Engineer: How can an antibody grip a helical surface where hydrophobic side chains lie among acidic ones? Burying the first kind is favorable, but burying a carboxylate without a partner is costly. The target is a tetratricopeptide repeat protein from Erysipelotrichaceae, possibly one domain of it.

Target sequence: MNFDQQIYKAMILMDKGRENDAITCLKNCIEQAGENMLACARAHGILGEVYCELEDYASAKEHFEYLVEHQNTLETLYDDALSEEIENAKKNLQNMNS

Starting Fv, numbered sequentially along each chain: VH: QVQLVQSGAEVKKPGSSVKVSCKASGGTLSNGVISWVRQAPGQGLEWMGGIIPIFGVINYAQKFQGRVTITADESTSTAYMELSSLRSEDTAVYYCARAMSRTLYSYLLYWGRGTLVTVSS VL: DIQMTQSPSTLSASVGDRVTITCRASEGNPFGVAWYQQKPGKAPKLLIYKATILQSGVPSRFSGSRSGTEFTLTISSLQPDDFATYYCQQVTTTSSTFGGGTKVEIK

In silico complex, binder last:
């Protein structure tokens, strides 16, 4: 499975206003990623932003929390590859609590 | 912090091509979207196209389709923009800019200093 | 391609003035807008993303708003450092379009 291509497809679906299809695509990506935490974290990050666009902040929070809760593991496995995604998740969580 | 270092100013003749480089330091190209934006003297900003290395995707603005080629070399953390069939109207400062990693919207956070390309006979 | 119509093209103002700059997108696009500041001889600087969110380090006198396809950048009390040219940008996954720019000058 080319997970990054699936994430890109979901972003294109958002461009077209097909939000539910984008969500389905990203959830399938997470389900199929298994132990690939890089793909999971990338999909969770985009899903969080998709739910913010839909003003479903409860769902968005769940996905951003994945990145924050697993920050130490992600940094150990992938170094700084997800540093901007993790910081983005923290900013979004902070903004939602205000 | 990502810094983008661009190649130096160039003077070109009409009909020729120019290739501008953009090297990332303090981060990698593979994690972000690299866009090329130009600005003619006294004019506004104009998006030319962009590359997303991890998706293997290149997008071009319609105006430049067929004349612009955008590439990236991940081993040297360098992106390139080549503009062919140059005309005097192509005289501009050419910026590379990098969005944050894979956000839903690719906002241009990091910018190079720009490369002046002058097209004159 | 989405067209971004930015107005005004030039604006004269004094320190302390409230300044408002507007961009209209040609379509009811669901994607947000970014705002950039540019000073002569310098690269643009990101001010606002997702139409309303302030980038780190940007003074709180800057704010953004959205109503349908109309986007507004506001400077609540203009400071000397704010005399510059401002650009809106609309972003999709495959393309981007800048507005024509607004030069904010000393009155």
């Amino acid at each position: 499975m080319n997970f990054d291509q699936q994430i890109y497809k979901a972003m294109i679906l958002m461009d077209k206003g097909r939000e539910n299809d984008a969500i389905t695509c990203l959830k399938n990506c997470i389900e199929q990623a298994g132990e690939n935490m890089l793909a999971c974290a990338r999909a969770h990050g985009i899903l969080g932003e998709v739910y913010c666009e839909l003003e479903d902040y409860a769902s968005a929070k769940e996905h951003f929390e994945y990145l924050v809760e697993h920050q130490n593991t992600l940094e150990t496995l992938y170094d700084d590859a997800l540093s901007e995604e993790i910081e983005n998740a923290k900013k979004n969580l902070q903004n939602m609590n205000s | 912090q990502v810094q983008l270092v661009q190649s130096g100013a160039e003077v070109k003749k009409p009909g020729s091509s120019v290739k501008v480089s953009c090297k990332a330091s303090g981060g990698t190209l593979s994690n972000g979207v690299i866009s090329w934006v130009r600005q003619a003297p006294g004019q506004g900003l104009e998006w030319m196209g962009g590359i997303i290395p991890i998706f293997g995707v290149i997008n071009y603005a319609q105006k430049f389709q067929g004349r612009v080629t955008i590439t990236a070399d991940e081993s040297t953390s360098t992106a390139y923009m080549e503009l062919s069939s140059l005309r005097s109207e192509d005289t501009a400062v050419y910026y590379c800019a990098r969005a944050m990693s894979r956000t839903l919207y690719s906002y241009l956070l990091y910018w190079g200093r720009g490369t002046l390309v002058t097209v004159s006979s | 391609d989405i067209q971004m119509t930015q107005s005004p093209s030039t604006l004269s103002a004094s320190v302390g003035d409230r300044v408002t700059i507007t961009c209209r997108a040609s379509e009811g696009n669901p994607f947000g807008v970014a705002w950039y500041q540019q000073k002569p001889g310098k690269a643009p600087k990101l001010l606002i993303y997702k139409a309303t969110i302030l980038q780190s380090g940007v003074p709180s006198r800057f704010s953004g708003s959205r109503s349908g396809t109309e986007f507004t950048l506001t400077i609540s009390s203009l400071q000397p450092d704010d005399f510059a040219t401002y650009y809106c940008q609309q972003v999709t996954t495959t393309s981007s379009t800048f507005g024509g720019g607004t030069k904010v000058e000393i009155k």

Analyst: Every structure and binding effect here is computed by a predictive model, not measured. Initially, the heavy-chain CDR-H2 loop covers target Tyr8, CDR-H3 reaches target Met11 and several glutamates, and light-chain CDR-L3 meets target Asp15.

Engineer: What about heavy-chain G32K with light-chain P30R? Neither old residue has a steady target contact.

Analyst: This mutant is predicted to bind better and becomes the parent. Arg30 forms salt bridges with target Glu19 and Glu53, while Lys32 grazes target Glu84. Positive charge plausibly suits this acidic surface, though neither mutation is isolated.

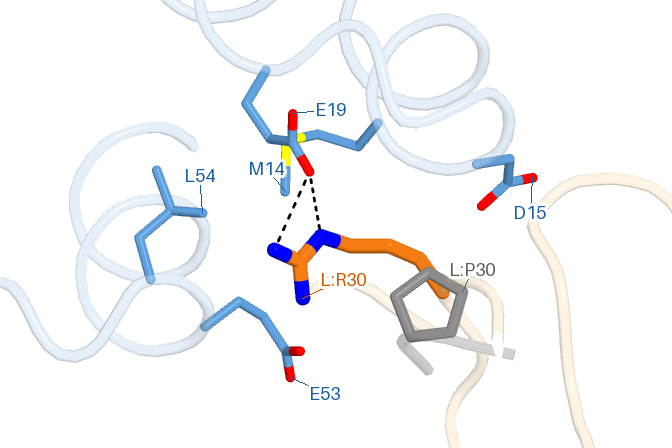
Light-chain P30R, old side chain gray and new orange, with target Met14, Asp15, Glu19 and Glu53 in blue. Here and below, any dashes link polar atoms that lie close in one sampled model; the text counts only contacts that most of the models share.

Engineer: And heavy-chain L104K with light-chain F31P? Leu104 rests against target Met11; Phe31 has no lasting contact.

Analyst: The calculation strongly disfavors it. Lys104 pairs with target Glu53, light-chain Arg30 loses that bridge, and Pro31 makes no steady contact. The two cations may compete for one carboxylate.

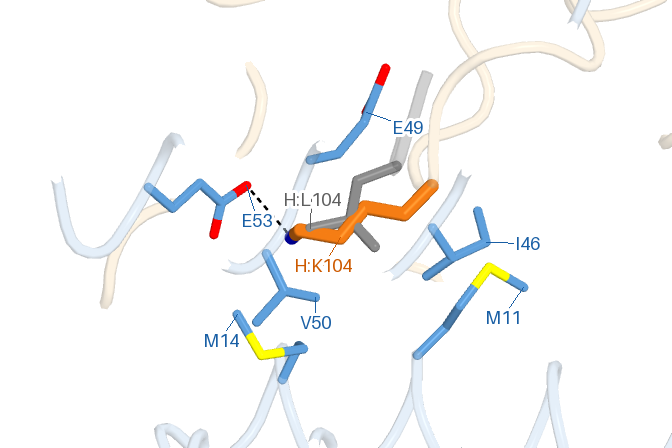
Heavy-chain L104K with target Met11, Met14, Glu49 and Glu53.

Engineer: Suppose light-chain F31P comes with heavy-chain L29F, another position without steady contact?

Analyst: It underperforms badly in silico. Neither new residue engages the target, and light-chain Arg30 leaves target Met14. The contacts don't explain so large a drop.

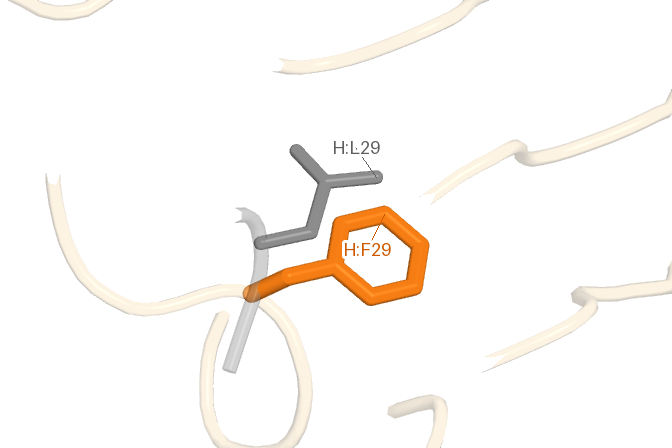
Heavy-chain L29F, with no target residue close enough to draw.

Engineer: How about light-chain R30E and V33L? Arg30 bridges target Glu19 and Glu53; Val33 has no steady partner.

Analyst: Predicted binding is far worse. Both bridges vanish, and neither new residue holds the target. Glutamate is probably repelled by the acidic patch.

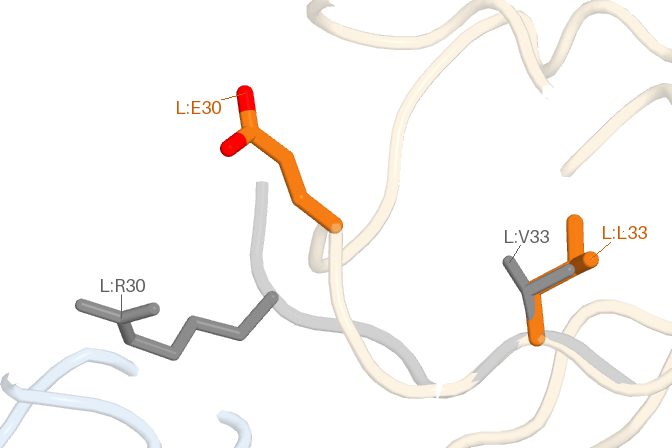
Light-chain R30E and V33L, old binder overlaid on the new pose, with no target residue near enough to draw.

Engineer: Take heavy-chain F55N and R102Y. Phe55 contacts target Asp4 and Tyr8; Arg102 lies against target Glu84, Glu85 and Asn88, near Lys91.

Analyst: The calculation favors this pair, and both carry forward. Asn55 meets target Gln5, while Tyr102 keeps the arginine's three packing partners. Removing a positive charge near target Lys91 may help, though the mutations' shares are unknown.

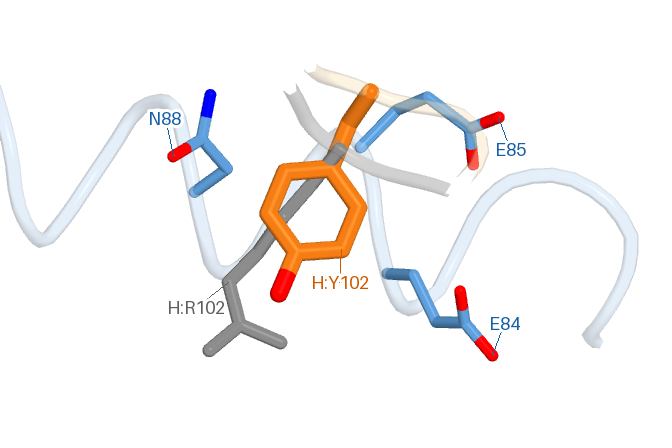
Heavy-chain R102Y with target Glu84, Glu85 and Asn88.

Engineer: What of heavy-chain Y102I with light-chain T92I? Tyr102 has those three partners, and Thr92 brushes target Asp15.

Analyst: By the model, it is much less likely to bind. The pose shifts, taking Ile102 to target Leu38, Arg42, Ala81 and Leu82, and heavy-chain Arg98 loses its bridge to target Glu84. Isoleucine may suit the original polar patch poorly.

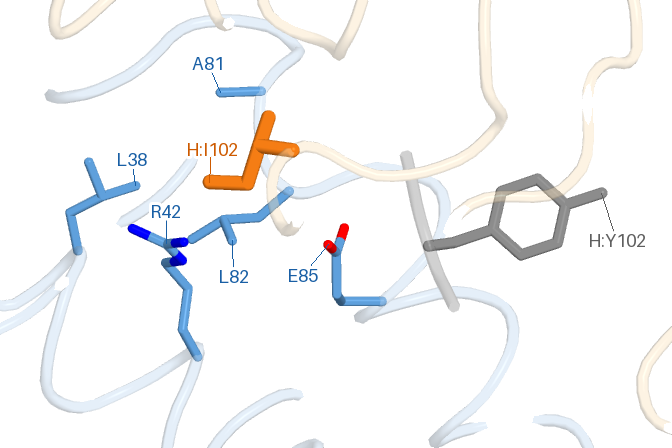
Heavy-chain Y102I, old binder overlaid on the new pose, with target Leu38, Arg42, Ala81 and Leu82.

Engineer: And heavy-chain Y105S with light-chain Y49I? Tyr105 grazes target Asp15, and framework Tyr49 hydrogen-bonds to target Lys91.

Analyst: This one underperforms in silico. Neither replacement keeps a steady contact, so the smaller side chains may lack the reach.

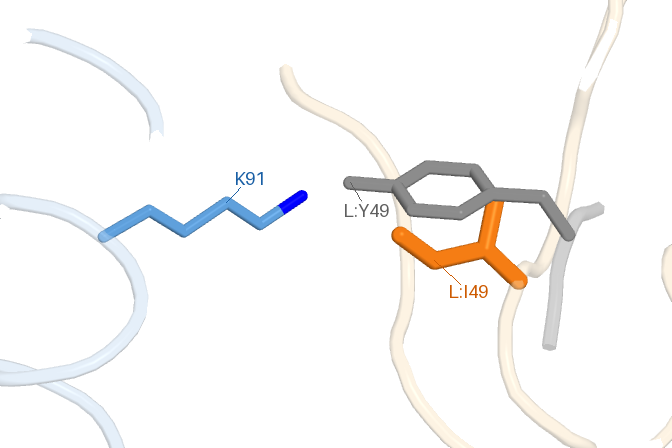
Light-chain Y49I with target Lys91.

Engineer: What about heavy-chain Y105D with light-chain L54M? The old residues lightly touch target Asp15 and Lys91, respectively.

Analyst: It is predicted to bind worse. Met54 gains a backbone hydrogen bond to target Lys91, but Asp105 finds no partner. Another carboxylate is probably unwelcome on this surface.

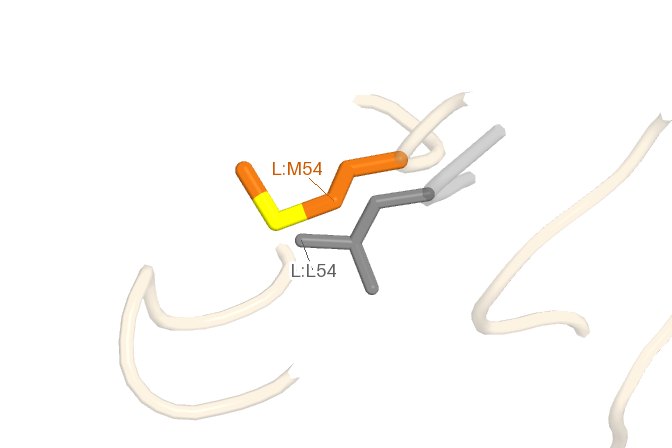
Light-chain L54M, with no target residue within drawing range.

Engineer: Consider heavy-chain S101N and light-chain T93Y. Ser101 hydrogen-bonds to target Glu85. Thr93 sits against target Tyr8, Met11 and Ile12, hydrogen-bonding to Asp15 and the Met11 backbone.

Analyst: Predicted binding is about unchanged, so the parent stays. Both positions lose their hydrogen bonds, but Tyr93 keeps the packing. A new bond from heavy-chain Tyr105 to target Glu53 may compensate.

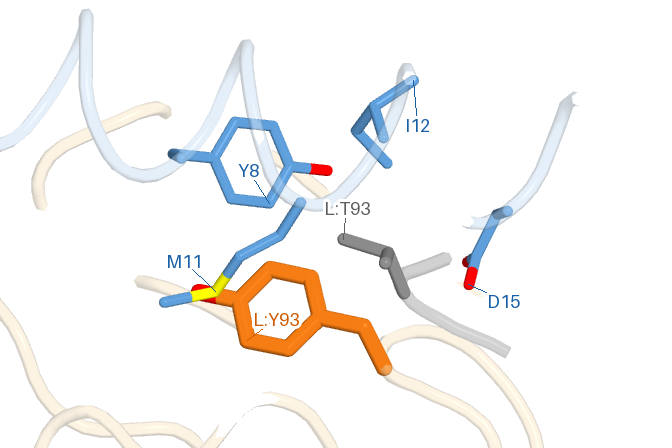
Light-chain T93Y with target Tyr8, Met11, Ile12 and Asp15.

Engineer: And heavy-chain T103K with light-chain T93F? Thr103 skims target Met11, Ile46 and Glu49; Thr93 has the contacts just described.

Analyst: The pair is heavily disfavored by the calculation. Lys103 bridges to target Glu49, and Phe93 keeps the packing but loses threonine's side-chain hydrogen bonds. The new bridge may not repay the cost of accommodating lysine.

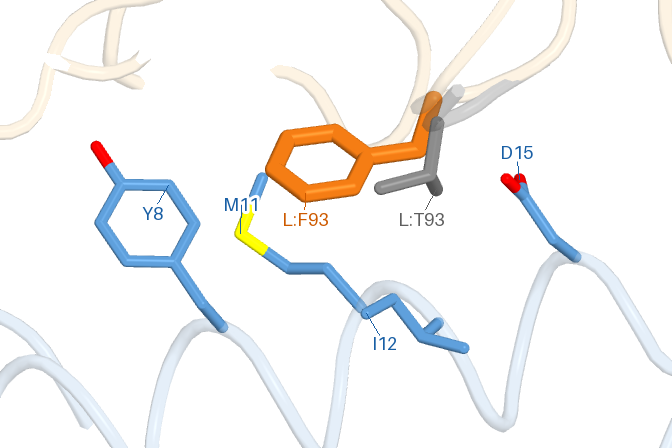
Light-chain T93F with target Tyr8, Met11, Ile12 and Asp15.

Engineer: What happens with light-chain F31P and V91H? Neither old residue contacts the target steadily.

Analyst: The mutant outperforms the parent in silico and replaces it. The pose shifts, Pro31 meets target Glu53, and heavy-chain Asn31 and Ile54 gain backbone hydrogen bonds to target Tyr8 and Gln5. His91 has no steady contact. Since F31P also appears in two strongly disfavored mutants, any benefit probably depends on its surroundings.

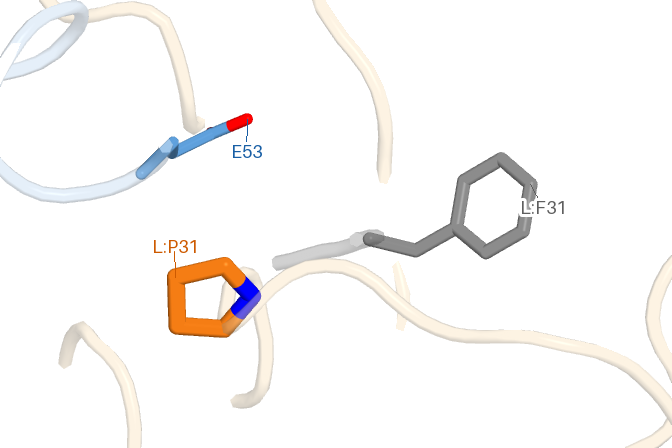
Light-chain F31P, old binder overlaid on the new pose, with target Glu53.

Engineer: How do heavy-chain I54L and Y105P fare? Ile54 now contacts target Gln5 and Tyr8; Tyr105 lies against target Glu49 and hydrogen-bonds to Glu53.

Analyst: The model makes binding much less likely. The pose moves, leaving Leu54 on target Asp4 and Pro105 just brushing Met11. Proline lacks the hydroxyl and may also distort the loop.

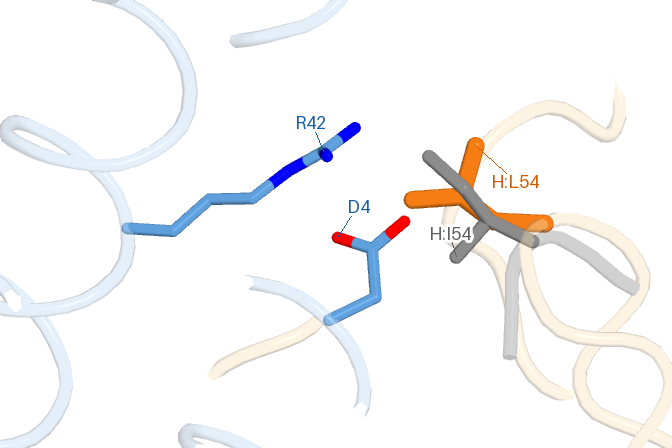
Heavy-chain I54L, old binder overlaid on the new pose, with target Asp4 and Arg42.

Engineer: And heavy-chain Y102S with light-chain R30P? Tyr102 now hydrogen-bonds to target Asp4 and contacts Ile7, Tyr8, Arg42 and Glu85. Arg30 bridges target Asp15 and Glu53.

Analyst: It is predicted to bind far worse. Ser102 retains only target Glu85, and Pro30 holds nothing. Lost aromatic packing and lost charge pairing could both contribute.

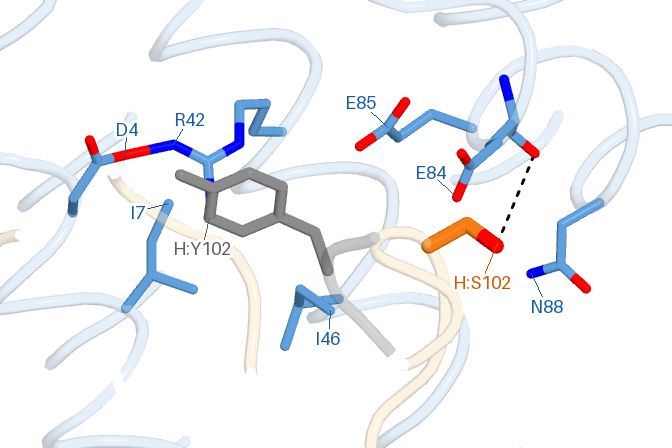
Heavy-chain Y102S with target Asp4, Ile7, Arg42 and Glu85.

Engineer: What about heavy-chain L104F with light-chain I53L? Leu104 nestles among target Met11, Met14, Ile46, Glu49 and Val50; Ile53 touches target Lys91 and Asn92.

Analyst: In silico, it underperforms by a wide margin. Phe104 loses target Met14 and Ile46, and Leu53 disengages. Both remain hydrophobic, which suggests that shape matters.

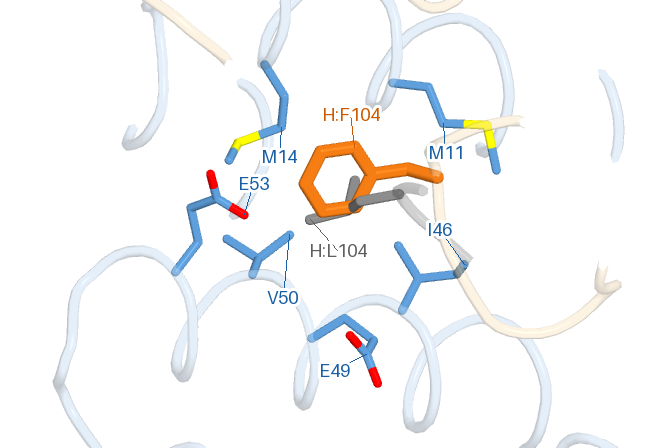
Heavy-chain L104F with target Met11, Met14, Ile46, Glu49 and Val50.

Engineer: Take heavy-chain Y105N with light-chain Q55L. Tyr105 engages target Glu49 and Glu53, while Gln55 grazes target Lys91.

Analyst: The calculation sharply disfavors it. Asn105 lands on target Met11 in a shifted pose, and Leu55 has no steady partner. Asparagine may be too short to replace tyrosine across the glutamates.

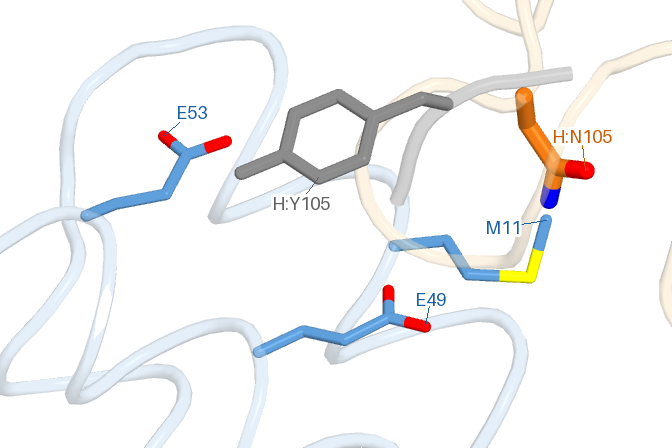
Heavy-chain Y105N with target Met11, Glu49 and Glu53.

Engineer: And heavy-chain T103Y with L104Y? Thr103 hydrogen-bonds to target Glu49, and Leu104 occupies the patch around target Met11.

Analyst: That mutant is less likely to bind, by the model. The pose changes, Tyr103 loses contact, and Tyr104 keeps only target Met11. Two rings are probably too bulky here.

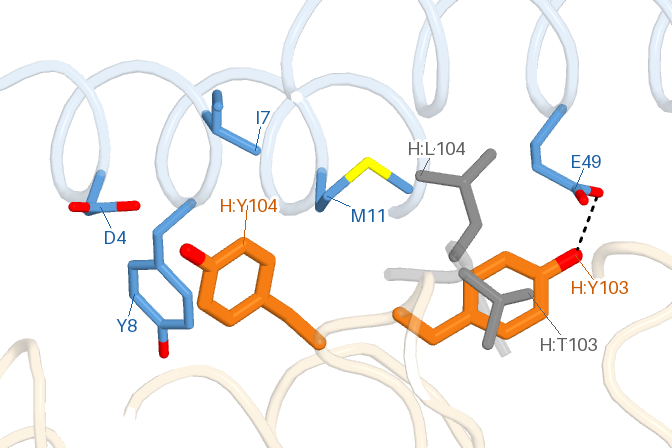
Heavy-chain T103Y and L104Y, old binder overlaid on the new pose, with target Tyr8, Met11 and Glu49.

Engineer: What of heavy-chain Y102T with light-chain R30T? Tyr102 contacts target Asp4, Ile7, Tyr8, Arg42 and Glu85; Arg30 pairs with target Asp15 and Glu53.

Analyst: Much worse binding is predicted. Thr102 only skims target Ile46 and Glu85, and Thr30 disengages. Threonine apparently replaces neither the ring's breadth nor arginine's charge and reach.

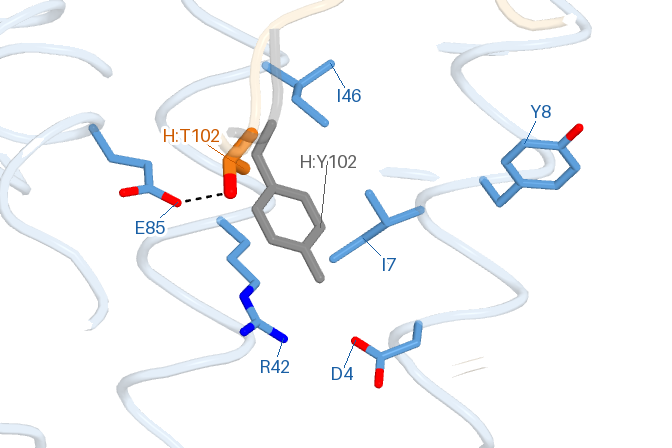
Heavy-chain Y102T with target Asp4, Ile7, Tyr8, Arg42, Ile46 and Glu85.

Engineer: Which design comes out best overall?

Analyst: The one carrying heavy-chain G32K, F55N and R102Y with light-chain P30R, F31P and V91H. It is predicted to bind far better than the start, with a confidently modelled interface.

Final sequence: VH: QVQLVQSGAEVKKPGSSVKVSCKASGGTLSNKVISWVRQAPGQGLEWMGGIIPINGVINYAQKFQGRVTITADESTSTAYMELSSLRSEDTAVYYCARAMSYTLYSYLLYWGRGTLVTVSS VL: DIQMTQSPSTLSASVGDRVTITCRASEGNRPGVAWYQQKPGKAPKLLIYKATILQSGVPSRFSGSRSGTEFTLTISSLQPDDFATYYCQQHTTTSSTFGGGTKVEIK

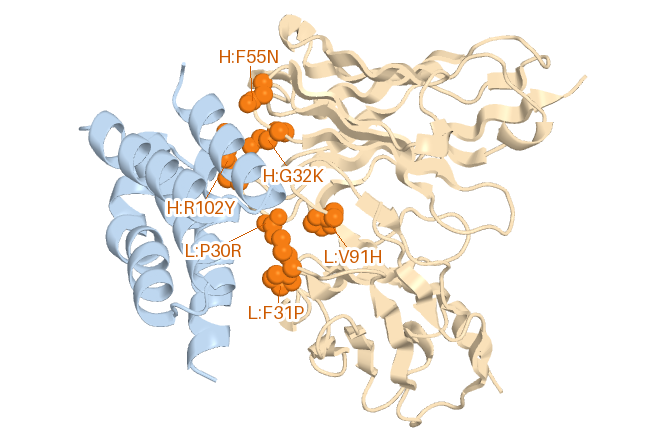
The final complex, target pale blue and binder pale orange, with side chains that differ from the start as orange spheres.

Engineer: So what does this target want from a binder?

Analyst: The predictions favor hydrophobic packing bordered by partners for the carboxylates. Heavy-chain CDR-H3 supplies a broad aromatic Tyr102 near target Asp4 and Tyr8, a compact Thr103 bonding to target Glu49, an aliphatic Leu104 against target Met11, Met14, Ile46 and Val50, and Tyr105 reaching target Glu53. Heavy-chain Arg98 and Ser101 engage target Glu84, while Ile54 and Asn55 in CDR-H2 cover target Gln5 and Tyr8.

On the light-chain side, they favor a long cation, Arg30, for target Asp15 and Glu53. Light-chain Thr92 and Thr93 hydrogen-bond to target Asp15, and light-chain Tyr49 and Ile53 lie against target Lys91.

Because the mutations come in pairs, single-position preferences are inferences. Still, the predictions argue against acidic residues at light-chain 30 or heavy-chain 105, shortening the contacting arginine or tyrosines, and lysine or aromatic bulk at heavy-chain 103 and 104.